# Tuning a minibinder against a plant kinase

A tryptophan, with its broad indole ring, marks one edge of a helical surface on the target, a non-specific serine/threonine protein kinase from the flowering-plant group Pentapetalae. A 64-residue minibinder lies across this surface, using mainly its second and third helices. All structures and binding effects described here come from computation, not experiment.

Target sequence, possibly a single domain: MVLSEYMPNGNLGAALHGKQAAKMHVDWLSRYNIALGVAHGLAYLHHDFHPPVIHRDVKSSNILLDSDFEARIADFGLARMMLHKNETVSMVAGSYGYIAPEYGYTLKVDEKSDIYSYGVVLLELLTGKMPLDSSFSESIDIVRWVRRKVNNKASEETLDHDVAGQCKH

Starting binder: MKTLEELYKKIDEEDDDDDDDFSIAAKEFLKIYLKIIKHFGDEDDNDAAKDIAELLLELAKKKR

The two are predicted to dock like this:
Amino acid sequence: MVLSEYMPNGNLGAALHGKQAAKMHVDWLSRYNIALGVAHGLAYLHHDFHPPVIHRDVKSSNILLDSDFEARIADFGLARMMLHKNETVSMVAGSYGYIAPEYGYTLKVDEKSDIYSYGVVLLELLTGKMPLDSSFSESIDIVRWVRRKVNNKASEETLDHDVAGQCKH
Amino acid sequence: MKTLEELYKKIDEEDDDDDDDFSIAAKEFLKIYLKIIKHFGDEDDNDAAKDIAELLLELAKKKR
């Protein structure tokens, strides 16, 4: 069975900032439900598996959208069971812009890396920007870009206009 | 850096029926994110995720 048959709306990255983004106009309700769906998927991996399963590569291109725009986490090629508290690996893995700052130095296999990466996905959902979007000045990532906008009292510039006018109620 | 408890309290204090779309969106995502951090993360050792949560809180405040 081909995975693409069940996920006709592709991946979240393409829907938010790829060529399809201009055609899809993913609305606020869909974005909220996607955020919930990813959170539920992580909770399942981290809580319902014994030992917990750590995905290690949570990112918008690994979030697939079914016909109802419900999200599922995909691509478990880097996933690991957390067999021991403080388990480590020999090298950093994941995708630039989604890797927690301390994970690159600690190399710990735990849920915190997935939780940070999920936070980056939330910022993608709000802004419609890639984590390393070319429009960010000075080669910064989405977290630093949002912080700069907040610090400069220009945070309204971060909201994706596809969300504007839809969040009340 | 704020604790999770402080972030929860601030989100309740910042509710406002006059919030704009951005404040509403940021607030809803913050609620989801704090639940994940608390439920599946070690509160004291998750500083990077708390940094993002603080950004979401600041985005939620903008319409005041």
């Amino acid at each position: 069975m081909v995975l693409s048959e069940y996920m006709p709306n592709g991946n979240l990255g393409a829907a938010l900032h790829g060529k399809q983004a201009a055609k899809m106009h993913v609305d606020w309700l869909s974005r909220y439900n996607i955020a919930l769906g990813v959170a539920h998927g992580l909770a399942y991996l981290h809580h319902d598996f014994h030992p917990p399963v750590i995905h290690r590569d949570v990112k918008s291109s690994n979030i697939l959208l079914d016909s109802d725009f419900e999200a599922r986490i995909a691509d478990f090629g880097l996933a690991r069971m957390m067999l021991h508290k403080n388990e480590t690996v020999s090298m950093v893995a994941g995708s630039y812009g989604y890797i927690a700052p301390e994970y690159g130095y600690t190399l710990k296999v735990d849920e915190k890396s997935d939780i940070y990466s999920y936070g980056v996905v939330l910022l993608e959902l709000l802004t419609g920007k890639m984590p390393l979007d070319s429009s960010f000045s000075e080669s910064i990532d989405i977290v630093r870009w949002v912080r700069r906008k907040v610090n400069n009292k220009a945070s309204e510039e971060t909201l994706d206009h596809d969300v504007a006018g839809q969040c009340k109620h | 850096m704020k604790t999770l408890e402080e972030l929860y309290k601030k989100i309740d204090e910042e509710d406002d029926d006059d919030d704009d779309d951005f404040s509403i969106a940021a607030k809803e995502f913050l609620k989801i994110y704090l639940k994940i951090i608390k439920h599946f993360g070690d509160e004291d050792d998750n500083d990077a995720a708390k940094d993002i949560a603080e950004l979401l809180l600041e985005l939620a405040k903008k319409k005041r």

Every mutation is in the binder. Each variant is built on and compared with the parent sequence, the best design up to that point.

## Along the second helix

The first variant combines E28R, F40Y and K62E. In the parent, E28 lies against target W28 and Y32, F40 meets target A43, H46, H47 and I115, and loop residue K62 has no lasting contact. The combination is predicted to stabilize the complex and becomes the parent sequence. R28 retains Y32, Y40 hydrogen-bonds to H47, and E62 hydrogen-bonds to target S155, despite sitting near the like-charged E156. The new polar contacts may help, although no mutation is tested alone.

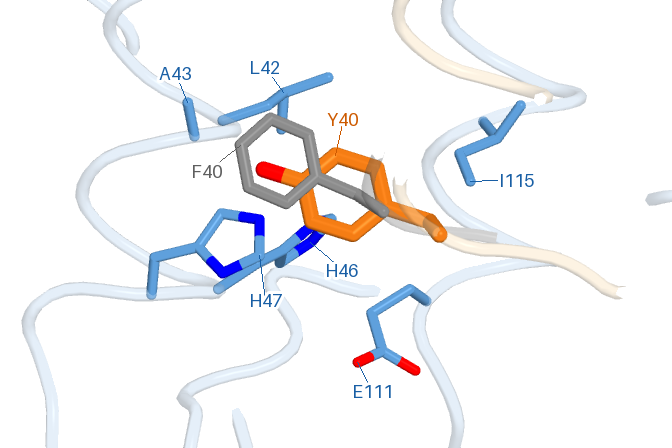
F40Y beside target H46, H47, E111 and I115, with the old side chain gray, the new one orange and target residues blue. Only one of the repeated predictions is pictured each time, with dashes for its possible hydrogen bonds; a bond that most other predictions lack is treated as absent in the text.

Next come F29V and N46D. F29 sits among target R31, Y32, A35, L122, L125 and L126, while loop residue N46 rests on target K112. The pair is predicted to destabilize the complex and is dropped. V29 reaches only Y32 and L122, and D46 hardly meets K112 despite their opposite charges. Valine probably leaves this largely hydrophobic pocket underfilled.

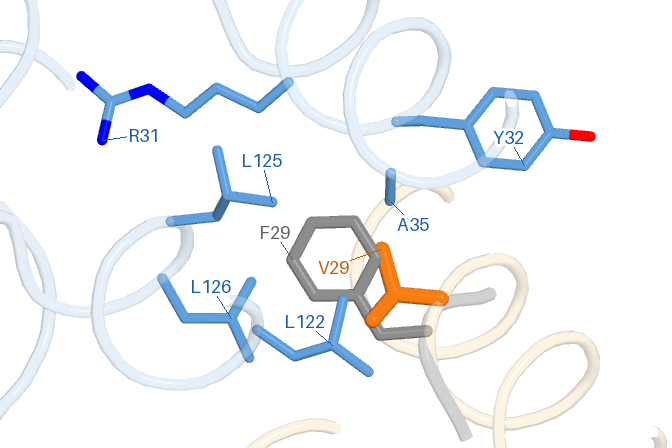
F29V amid target R31, Y32, A35, L122, L125 and L126.

Another variant carries I36K, Y40R and L56S. I36 contacts target A39, I115 and Y118, Y40 lies by the target's histidines, and L56 grazes target L122, L123 and L126. A large destabilization is predicted, and no reliable binding arrangement emerges. Placing positive charges against nonpolar surface could be costly, as could replacing leucine with a small polar residue.

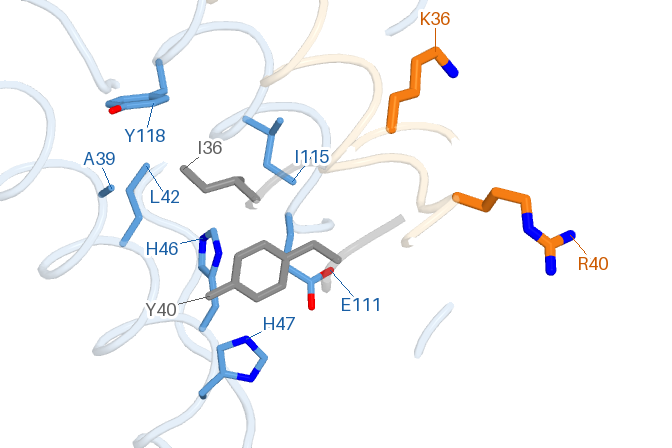
Y40R and I36K overlaid on the parent's pose, near target A39, H46, H47, I115 and Y118.

A25N and Y33A follow. A25 touches target W28, while Y33 lies along target I115, Y118, G119 and L122 and hydrogen-bonds to the I115 backbone. This variant is predicted to destabilize the complex severely, leaving its position on the target uncertain. Glycine has no side chain, so G119 offers room for a ring that alanine presumably cannot fill. Asparagine, a poor helix former, may add to the cost.

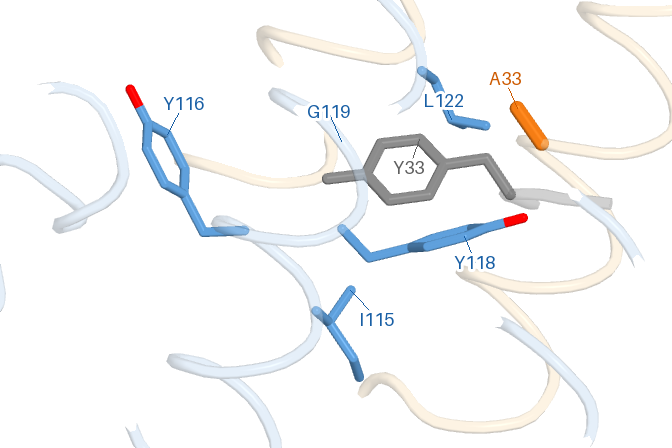
Y33A facing target I115, Y118, G119 and L122.

## The end loop and the helical core

L56W enlarges the leucine that skims target L122, L123 and L126, while E62S shortens the glutamate that touches target K153 and bonds to S155. Together they are predicted to destabilize the complex strongly. W56 presses on those leucines and hydrogen-bonds to the target's G119 backbone, and S62 keeps a bond to S155. However, binder F22 and A26 both lose target L126. The bulky indole may gain its contacts by displacing its neighbors.

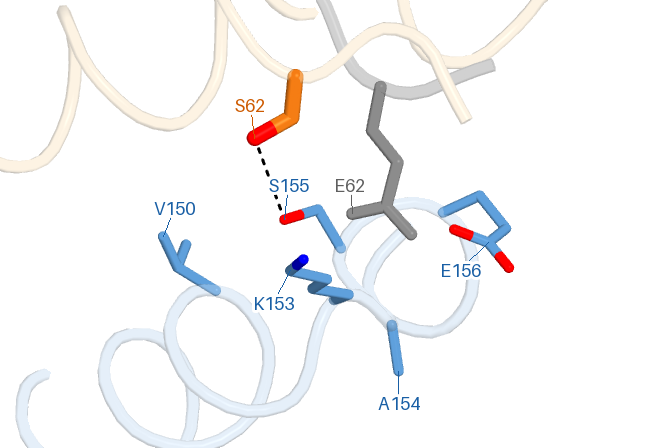
E62S beside target K153, A154, S155 and E156.

The next variant has I36L, Y40F and E58M. I36 meets target A39, I115 and Y118, Y40 hydrogen-bonds to target H47, and E58 leans on target V150. Predicted stability is essentially unchanged, so the parent stays. L36 and M58 keep the same partners, while F40 loses H47 but retains H46, E111 and I115. The tyrosine hydroxyl therefore looks dispensable in this combination.

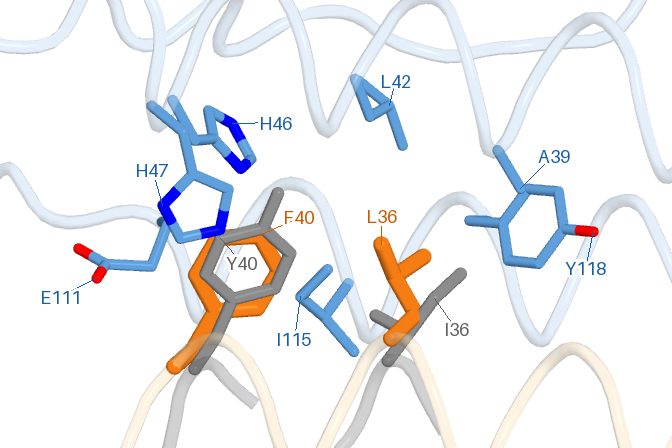
Y40F and I36L near target A39, H46, H47, E111, I115 and Y118.

R28I and E62F replace two charged residues, the arginine on target Y32 and the glutamate bonded to target S155. The prediction is a destabilized complex. I28 touches both W28 and Y32, but F62 merely rests against E156, and binder I32 loses target A35. A phenyl ring cannot make glutamate's hydrogen bonds, which may explain part of the loss.

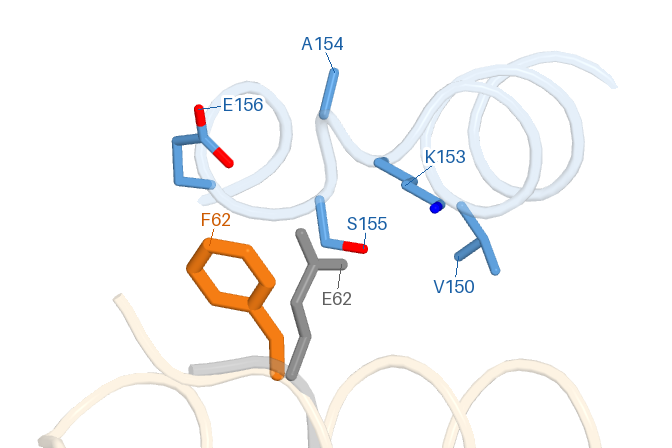
F62, introduced by E62F, near target K153, S155 and E156.

A26L and I52A change size in opposite directions. A26 touches target L126, and I52 nests among target Y116, G119, L123 and V143. This pair is predicted to destabilize the complex greatly, with no dependable docked structure. Leucine could crowd a close helix contact, alanine could leave a cavity, or both.

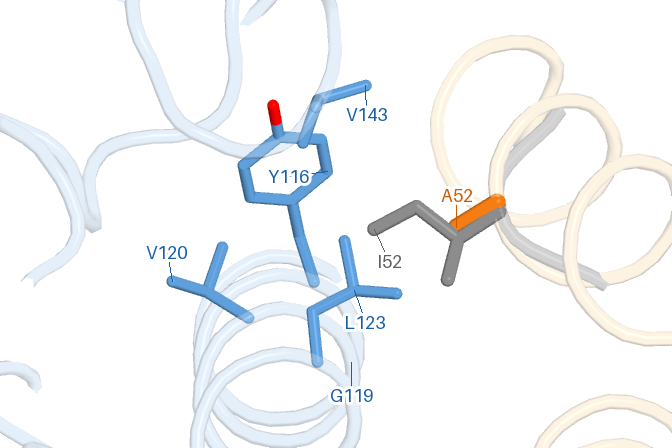
I52A among target Y116, G119, L123 and V143.

## The third helix and the leucine-lined pocket

A48H and L59N alter opposite ends of the third helix. A48 fits against target P101 and Y116, and L59 against target V146, V150 and S155. A sharp destabilization is predicted. H48 adds contact with E102, while N59 hydrogen-bonds to S155 but loses V146. The amide is probably a poor substitute for leucine beside the valines, and histidine may be too large for its space.

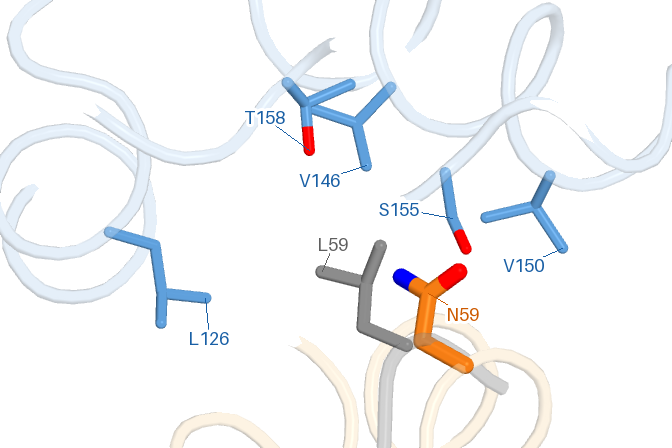
L59N near target V146, V150 and S155.

F29Y, D51M and I52L arrive together. F29 occupies the pocket between target Y32 and L126, D51 only brushes target R147, and I52 contacts target Y116, G119, L123 and V143. The variant is predicted to destabilize the complex markedly and yields no trustworthy pose. Without contacts to inspect, the cause is unclear. Even isoleucine and leucine, identical in mass, branch differently and need not fit the same space.

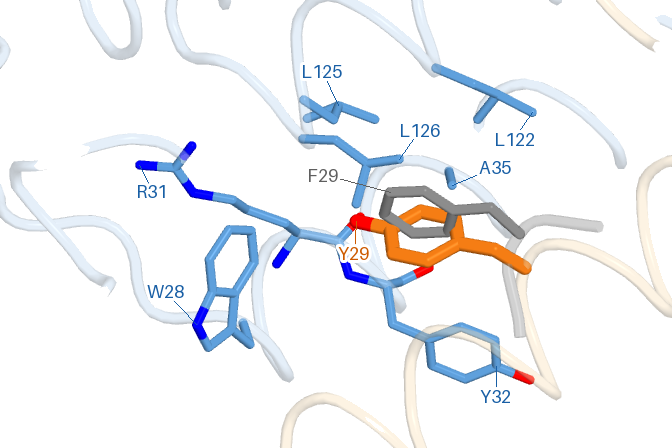
F29Y near target R31, Y32, A35, L125 and L126.

F29I and L59F remove the ring from that pocket and add one where L59 meets target V146, V150 and S155. The result is a predicted destabilization. I29 keeps Y32, A35 and L122 but misses L126. F59 reaches target L126, T158 and L159, while binder F22 and A26 lose L126. Isoleucine may fit poorly, as valine seems to, and the new ring may disturb nearby packing.

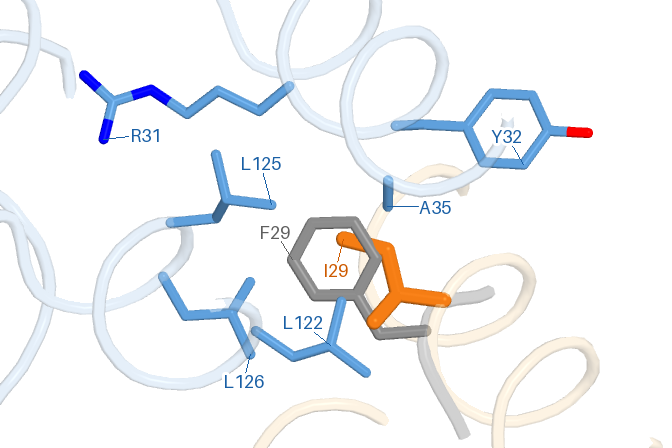
F29I facing target Y32, A35, L122 and L126.

F29L changes the same pocket residue, alongside H39K, which replaces a histidine hydrogen-bonded to target H47. The complex is predicted to be about as stable as before, and the parent is retained. L29 touches Y32, L122 and L126, while K39 stays against H47 without the bond. An aromatic ring thus seems optional at 29. Unlike valine and isoleucine, leucine still reaches L126, and it also suits a helix better.

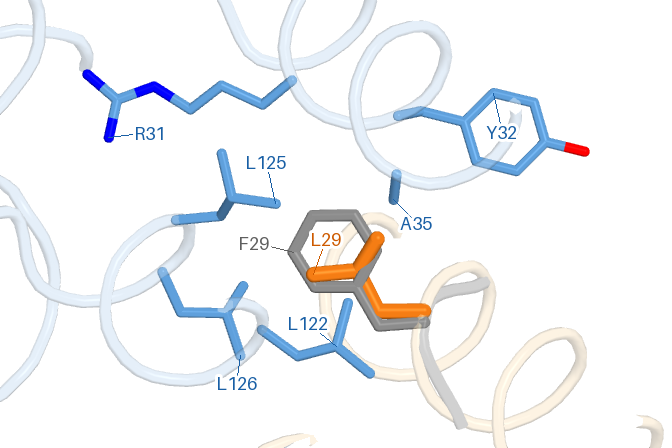
F29L facing target Y32, L122 and L126.

## Around the target's histidines and I115

Y33F removes the hydroxyl bonded to the target's I115 backbone, and H39M replaces the histidine bonded to target H47. No appreciable change in stability is predicted, so neither is kept. F33 preserves the packing on I115, Y118, G119 and L122, M39 still touches H47, and binder D51 gains a salt bridge to target R147. At 33, the ring appears to matter more than its hydrogen bond.

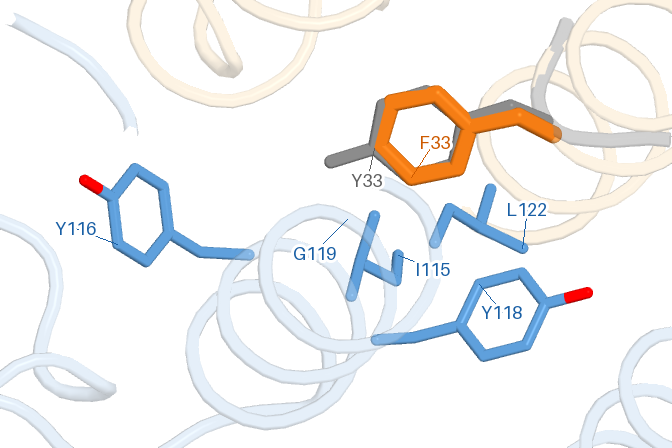
Y33F against target I115, Y118, G119 and L122.

H39S and N46F come next. H39 bonds to target H47, and N46 rests on target K112. These mutations are predicted to stabilize the complex, and both enter the parent sequence. S39 maintains a hydrogen bond to H47, while F46 contacts both K112 and I115. The ring plausibly covers more nonpolar surface, including lysine's hydrocarbon stem, though serine may share the credit.

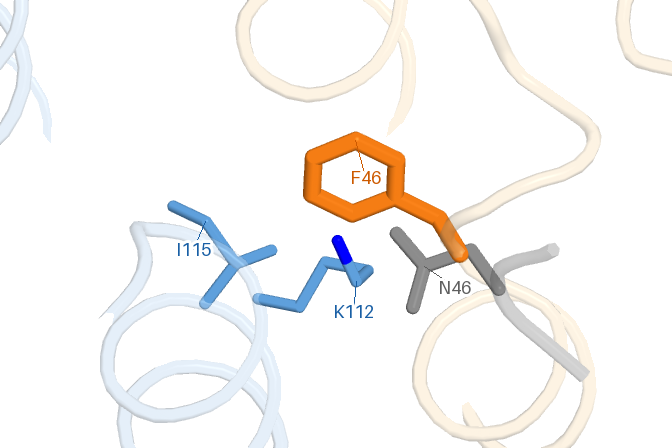
N46F beside target K112 and I115.

## Across the hydrophobic face

F22N, Y33A and A48E span the interface. F22 touches target W28, L126 and L159, Y33 lies over target G119, and A48 meets target P101 and Y116. The set is predicted to destabilize the complex heavily, and the binder finds no well-defined placement. Removing the rings likely sacrifices hydrophobic packing, while glutamate brings bulk and charge to a close contact.

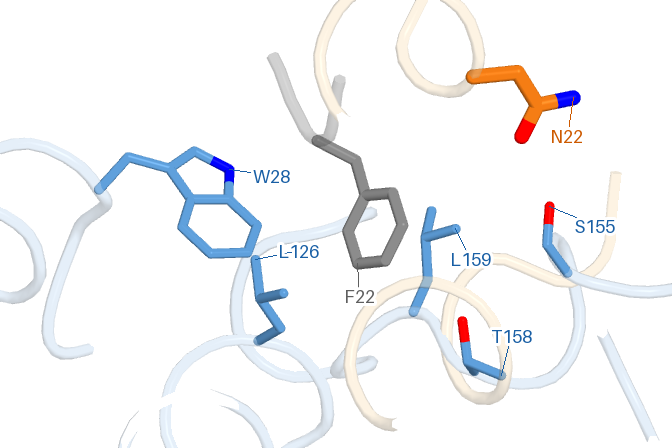
F22N overlaid on the parent's pose, near target W28, L126 and L159.

Another variant joins F29Y, L56I and E62N. F29 fills its pocket, L56 lightly touches target L122, L123 and L126, and E62 bonds to target A154 and S155. Predicted stability stays roughly level, and the parent remains. Y29 keeps all of phenylalanine's partners, I56 settles against the leucines, and N62 hydrogen-bonds to target E156. Since tyrosine can fit here, suspicion for the earlier F29Y variant's large loss shifts toward D51M, I52L or their combination with it.

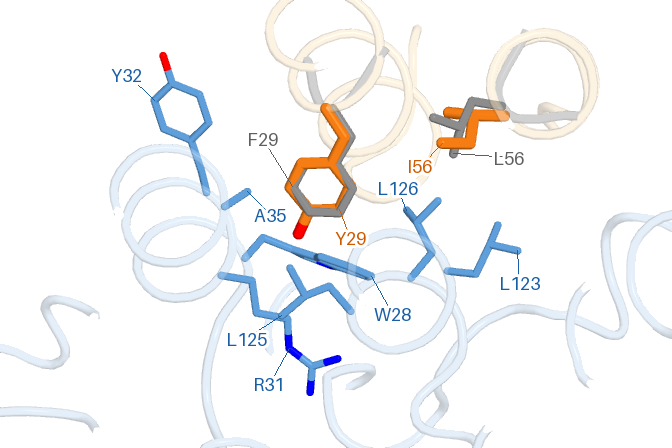
F29Y and L56I near target Y32, A35, L123, L125 and L126.

## The resulting interface

The best design carries E28R, H39S, F40Y, N46F and K62E. It is predicted to form a much more stable complex than the starting binder, with a confidently modelled interface.

Final binder: MKTLEELYKKIDEEDDDDDDDFSIAAKRFLKIYLKIIKSYGDEDDFDAAKDIAELLLELAKEKR

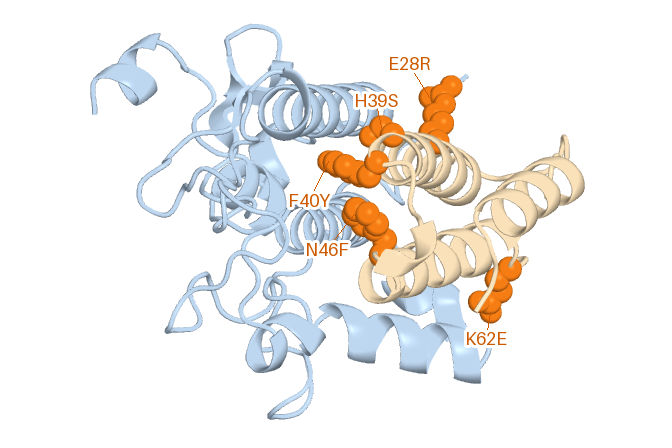
The final complex, with the target pale blue, the binder pale orange and side chains that differ from the start as orange spheres.

The predictions favor a hydrophobic core supplied by both contacting helices, although paired and triple mutations leave individual contributions uncertain. Binder position 29 suits phenylalanine, tyrosine or leucine reaching from target Y32 to L126. Position 33 wants an aromatic ring over target G119, and 36 accepts isoleucine or leucine. F22, I52 and L59 are best retained, with alanines at 25, 26 and 48 and a medium aliphatic residue at 56.

At the rim, the predictions favor an aromatic residue at 40 beside target H46, serine at 39 paired with phenylalanine at 46, and a hydrogen-bonding residue such as glutamate or asparagine at 62, near target S155 and E156. They argue against valine or isoleucine at 29, alanine at 33 or 52, charged or small polar residues in the core, and extra bulk at 26, 48, 56 or 59.